The starting design is a nanobody that finds no well-defined position on its target, ribosome-binding factor A from Eubacteriales. All structures and binding effects here are computed predictions, not measurements.

Target: MPKTLRSGRLNEEIMREVSDIVKNGMKDPRISQMTSVLRAEVTRDLSFAKVYVSVYGDEAARKDTLEALVAARGYIRSELAKRLSLRRVPALIFVMDDSIEYAIHMSKLIDDVIQDDQHEEE

Starting nanobody: QVQLQESGGGLVQPGGSLRLSCAASGTSSRFYAMGWYRQAPGKERELVASIYNGGETDYAESVEGRFTISRDNVKNTLYLQMNSLKPEDTAMYYCRDFLRESWGQGTQVTVSS

Folding the sequences together gives this model.
Amino acid sequence: MPKTLRSGRLNEEIMREVSDIVKNGMKDPRISQMTSVLRAEVTRDLSFAKVYVSVYGDEAARKDTLEALVAARGYIRSELAKRLSLRRVPALIFVMDDSIEYAIHMSKLIDDVIQDDQHEEE
Amino acid sequence: QVQLQESGGGLVQPGGSLRLSCAASGTSSRFYAMGWYRQAPGKERELVASIYNGGETDYAESVEGRFTISRDNVKNTLYLQMNSLKPEDTAMYYCRDFLRESWGQGTQVTVSS
């Protein structure tokens, strides 16, 4: 195996495990059920992992979810370390992906589904 | 894109105080996670304080109780209040935007023995 694949795998493992922890391992009612972990990016010095999340919902749901995740970052990091069997994992930075780009992407995805349905009727 | 500029360093006697500032400029309207690092001569750069977009903070054990990180979202400025300074706090201090992985130029803090 190429030696460089470990960093790419770490990003994917962090994304998967954090997604599961947020979905199934937390009981905080501030965390919206429409929360998705989109990706994780570990910094080059391995000190932080940027965890990009999205919340489909209003501004209050997004704010509450982000606050809950940030407050729980130590707990989530500890759970992540257990799941990856590592003594140390990067500290977590939660980034809300509520940019215009994400909104446009979701709008295009919905439009594409509607367009495909119309083509199938023809 | 963000540009970071530190200020407030200088020469201070042991037991004294300094307040460092890090002004952020550019197109960003949102801080997510920021921190202060320091690098003493002959040593590796170390993280001393961090602040997250929920306002939560972390400190290195060596500065806890003496240093306070804070931010002003209106001015886009990060602060480090350093109290009870010791000669071992002598270092170049850098601010960092963790999301954008950007560094400031650094400001020198010298605590004379």

Numbering runs sequentially along each chain. Every substitution is in the nanobody and is judged against the baseline, the best design so far.

## Step 1

Y52→K and D58→Y change two CDR2 residues that have no reliable contacts. Can this variant out-bind the baseline?

Prediction: No, it falls short. Its placement remains uncertain, so contacts cannot explain why.

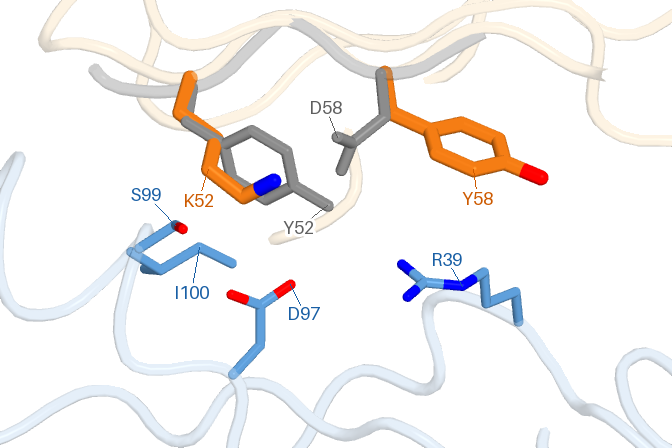
Y52→K and D58→Y near target R39, D97 and I100, old binder overlaid, with old side chains gray, new ones orange and target residues blue. Throughout, dashed lines are the polar contacts of just the one model drawn; some don't hold up in repeat predictions, and the text doesn't count them.

## Step 2

Y52→H in CDR2 comes with L99→I in CDR3, neither site having a known partner. How does the variant stack up against the baseline?

Prediction: Behind it. No dependable pose emerges, and the two effects cannot be separated.

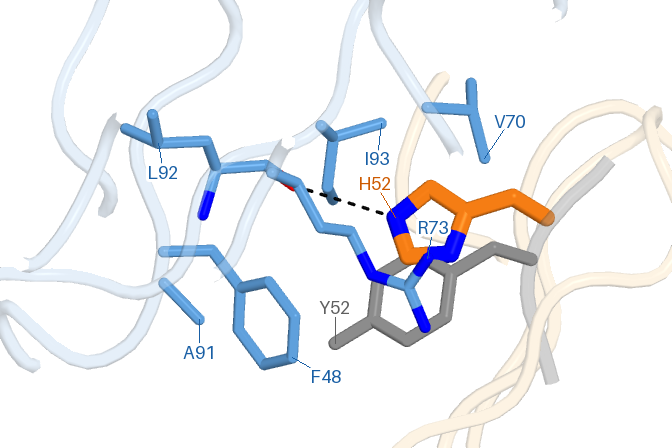
Y52→H with target F48, V70, R73 and I93.

## Step 3

Could L99→P, at that same unplaced CDR3 residue, give a tighter hold?

Prediction: No, a looser one. Proline restricts the backbone, but with the pose unresolved the cause is unknown.

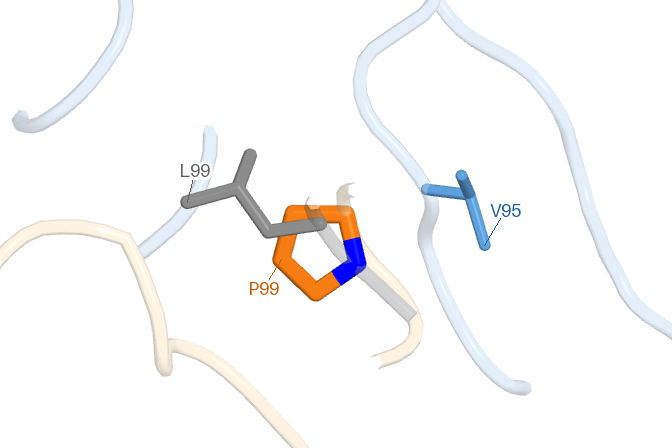
L99→P with target V95, old binder overlaid.

## Step 4

D58→W swaps a CDR2 acid without established contacts for a large aromatic. Is the variant a stronger binder?

Prediction: No, weaker. The nanobody still has no settled position.

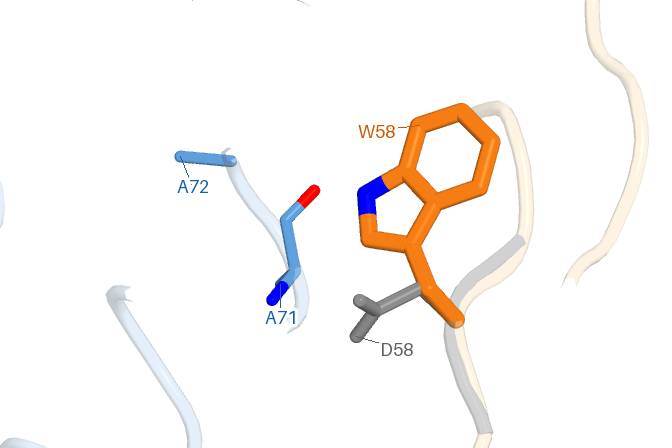
D58→W with target A71 and A72, old binder overlaid.

## Step 5

A33→K puts a long, positive side chain at a CDR1 site with no defined partner. Can it out-bind the baseline?

Prediction: No, it falls short, again without a trustworthy interface to interpret.

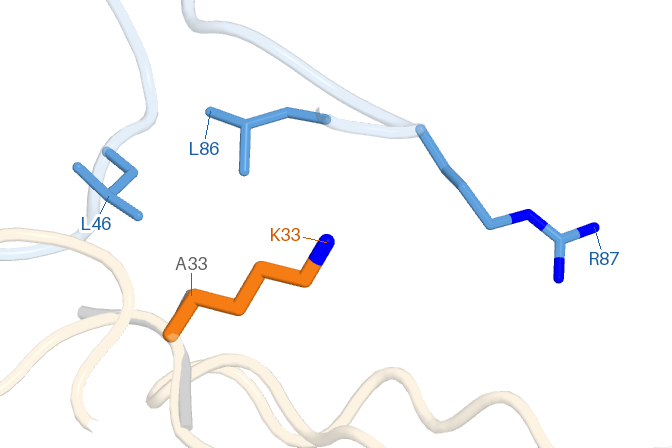
A33→K with target L46, L86 and R87, old binder overlaid.

## Step 6

E56→W replaces another unplaced CDR2 acid. How does this variant compare on binding?

Prediction: It comes in behind, and the docking stays ambiguous.

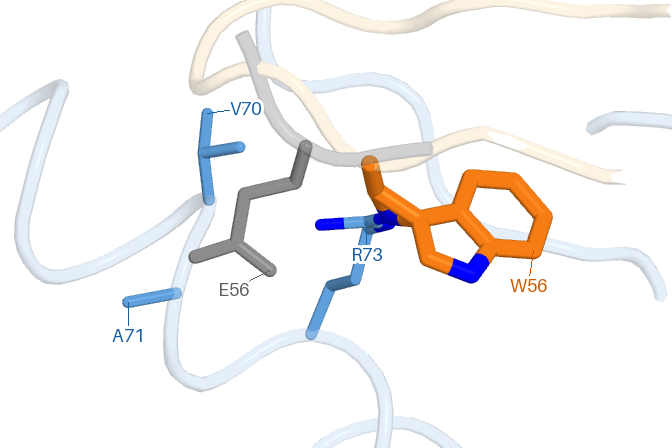
E56→W with target V70, A71 and R73.

## Step 7

G54→L adds a side chain at a CDR2 glycine with no reliable contacts. Could it tighten the hold?

Prediction: Yes, a tighter hold. A defined pose appears, with L54 against L66, E67 and V70 on a target helix. Leucine probably anchors the loop by covering nonpolar surface that glycine cannot reach. G54→L joins the baseline.

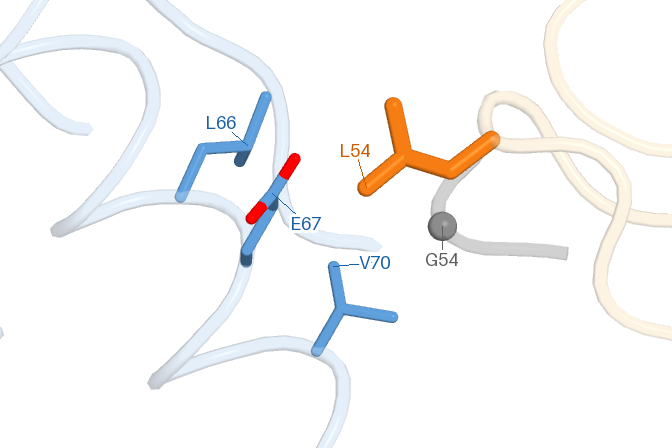
G54→L with target L66, E67 and V70.

## Step 8

N53, next door in CDR2, only grazes target F94 and V95. Is the N53→E variant a stronger binder?

Prediction: Yes, much stronger. E53 lies against target V70, I93 and F94, forms a salt bridge with R73 and hydrogen-bonds to the F94 backbone. Its length and charge likely let it link helix and strand.

The pose shifts, trading some packing by binder Y32, Y52 and E56 for polar contacts. Binder E56 also pairs with target R73, while binder E101 and the L99 backbone engage target K50. N53→E is carried forward.

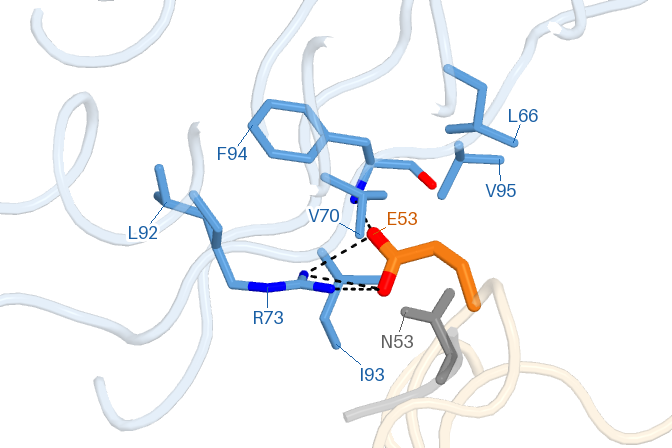
N53→E with target V70, R73, I93 and F94.

## Step 9

E53→L removes that R73-binding acid. Alongside it, E101→D shortens a CDR3 residue that touches target T43, hydrogen-bonds to the R44 backbone and pairs with K50. Can this variant out-bind the baseline?

Prediction: No, it roughly ties. The nanobody repositions: L53 meets target L66, V70, S107 and I110, while D101 merely brushes F48. Binder R96 loses its salt bridge to target D45, but binder R30 reaches I104, S107 and K108. The new contacts may offset the lost ones. The baseline stands.

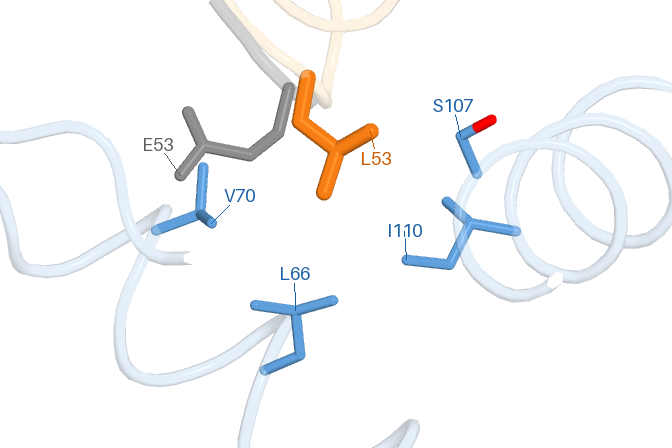
E53→L with target L66, V70, S107 and I110, old binder overlaid.

## Step 10

E101→Y puts an uncharged ring in place of the binder acid that holds target T43, R44 and K50. How does it stack up?

Prediction: Far behind. The pose becomes unreliable, plausibly because tyrosine is bulkier and cannot form the K50 salt bridge.

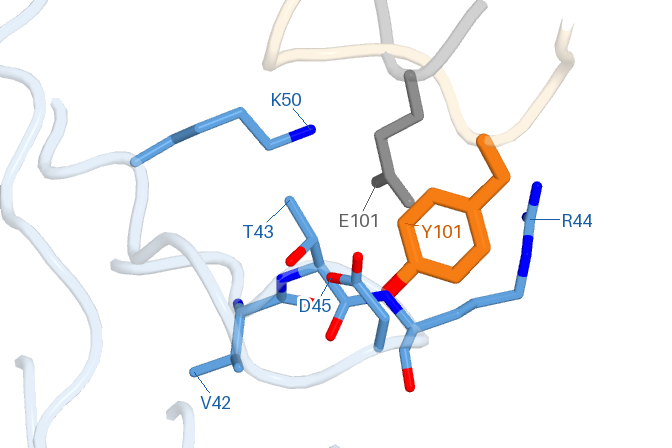
E101→Y laid onto the earlier pose, with target T43, R44, D45 and K50.

## Step 11

A33 in CDR1 now rests on target I93. Could A33→Y give a tighter hold?

Prediction: No, a much looser one. Y33 still touches I93, but the nanobody shifts, and despite new CDR1 contacts, binder E53 loses target V70 and R73. The ring seems too large for this spot.

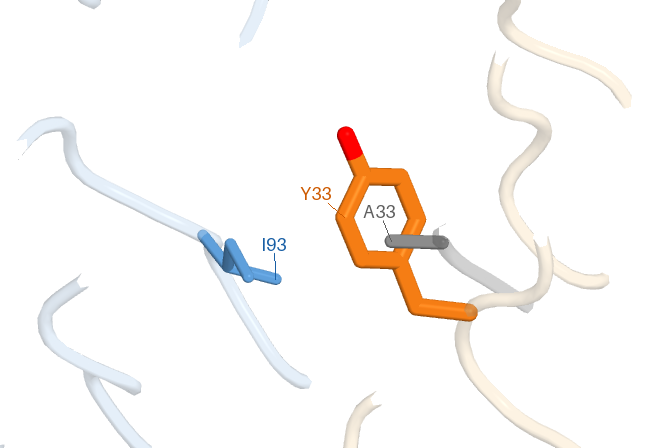
A33→Y with target I93.

## Step 12

Y32 in CDR1 lies against target I93 and V95 and hydrogen-bonds to the F94 backbone. Is the Y32→K variant stronger?

Prediction: No, weaker. K32 finds no lasting partner, and binder E53 loses V70, R73 and I93. A flexible, charged chain probably covers this nonpolar strand surface poorly.

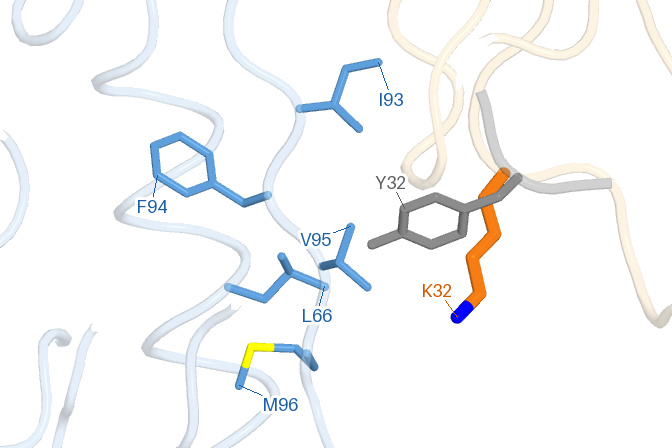
Y32→K with target I93, F94 and V95.

## Step 13

E53→L now comes alone, replacing the acid that contacts target V70, R73, I93 and F94. Can it out-bind the baseline?

Prediction: No, it falls far short, with no dependable pose. Leucine can form neither the salt bridge nor the side-chain hydrogen bond. The tie in step 9 apparently depends on the different pose reached with E101→D.

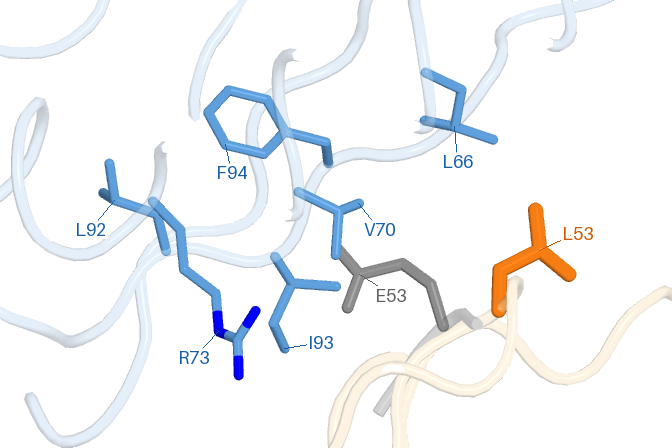
E53→L with target V70, R73, I93 and F94.

## Step 14

E53→S puts a small polar residue at the same site between target R73 and F94. How does it compare?

Prediction: Far behind. S53 keeps no stable contact, although binder D58 picks up R73. Polarity alone seems insufficient without glutamate's reach and charge.

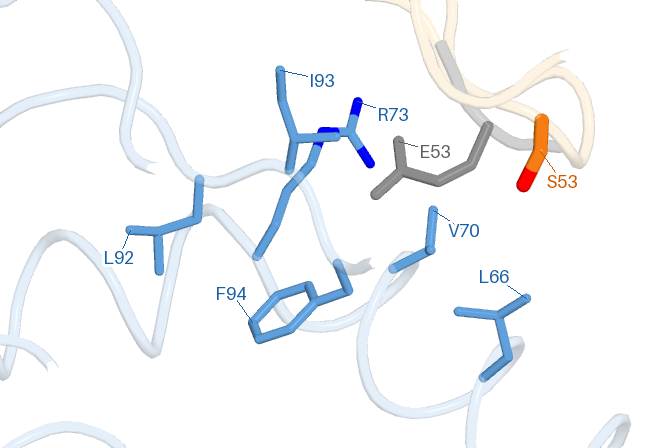
E53→S with target V70, R73, I93 and F94.

## Step 15

Y52 in CDR2 leans on target F48 and R73. Could Y52→F, which removes its hydroxyl, tighten the hold?

Prediction: No, the hold stays similar. F52 keeps both contacts and adds I93, suggesting that the ring does the work. The baseline keeps tyrosine.

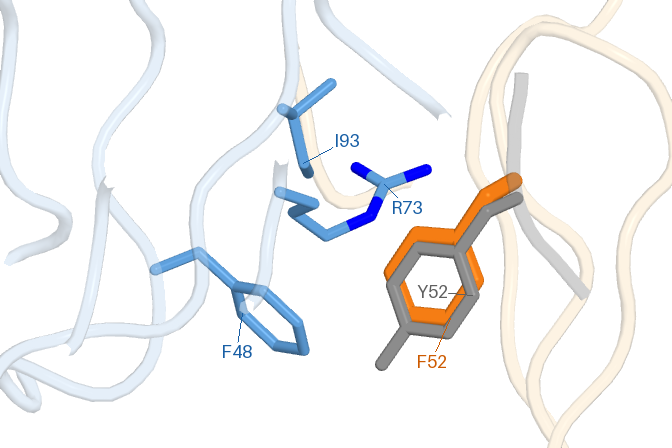
Y52→F with target F48, R73 and I93.

## Step 16

Y32→W enlarges the CDR1 ring that meets target I93, V95 and the F94 backbone. Is this a stronger binder?

Prediction: No, weaker. W32 touches K50 and V95 but loses I93 and the hydrogen bond. Binder E101 switches its salt bridge from target K50 to R44. Tyrosine's particular shape and hydroxyl probably suit this strand better.

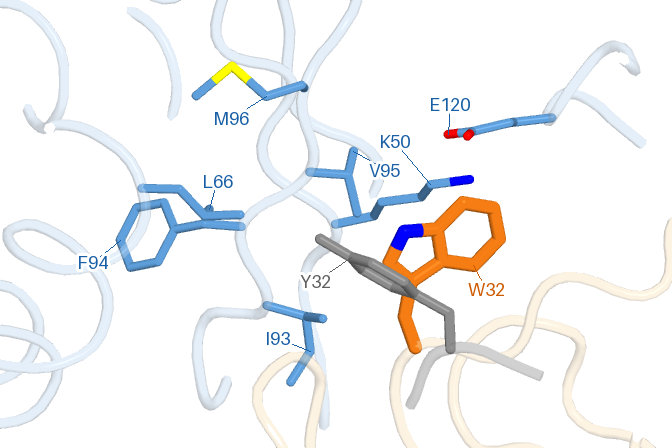
Y32→W with target K50, I93, F94 and V95.

## Step 17

F31→L changes a CDR1 residue with no persistent contact, and F98→I changes a CDR3 residue resting on target F48 and I93. Can this variant out-bind the baseline?

Prediction: Yes, it can. L31 stays uninvolved and I98 keeps both partners. Binder S28 gains target I104, and binder R30 and Y32 engage the target's own E101, though Y32 leaves V95. Smaller side chains may let CDR1 settle against this helix, but neither substitution can be credited alone. Both are kept.

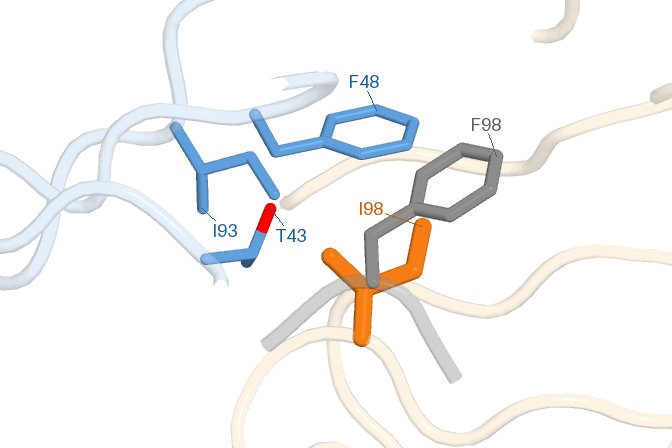
F98→I with target T43, F48 and I93.

## What the target wants

The best design carries F31→L, N53→E, G54→L and F98→I. It has a well-defined modelled interface and is predicted to bind far better than the start.

Final nanobody: QVQLQESGGGLVQPGGSLRLSCAASGTSSRLYAMGWYRQAPGKERELVASIYELGETDYAESVEGRFTISRDNVKNTLYLQMNSLKPEDTAMYYCRDILRESWGQGTQVTVSS

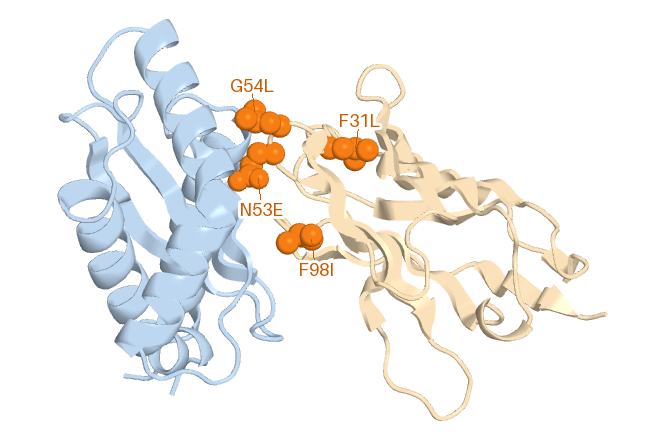
The final complex, target pale blue and binder pale orange, with side chains changed from the start as orange spheres.

The predictions favor nonpolar cover for target F48 and I93: an aromatic at binder position 52, a hydrophobic residue at 98, a small one at 33, and tyrosine at 32, which also bonds to the F94 backbone. Leucine at 54 covers the helix around target V70.

Complementary charges surround this core. Binder E53, supported by E56, pairs with target R73, and binder E101 with target K50. Binder R96 and R30 meet target D45 and E101, respectively, though neither arginine is tested by substitution.

In this pose, the predictions argue against leucine or serine at binder position 53, tyrosine at 33 or 101, and lysine or tryptophan at 32. Added bulk appears useful where it reaches uncovered nonpolar surface, and costly where it displaces well-matched polar contacts.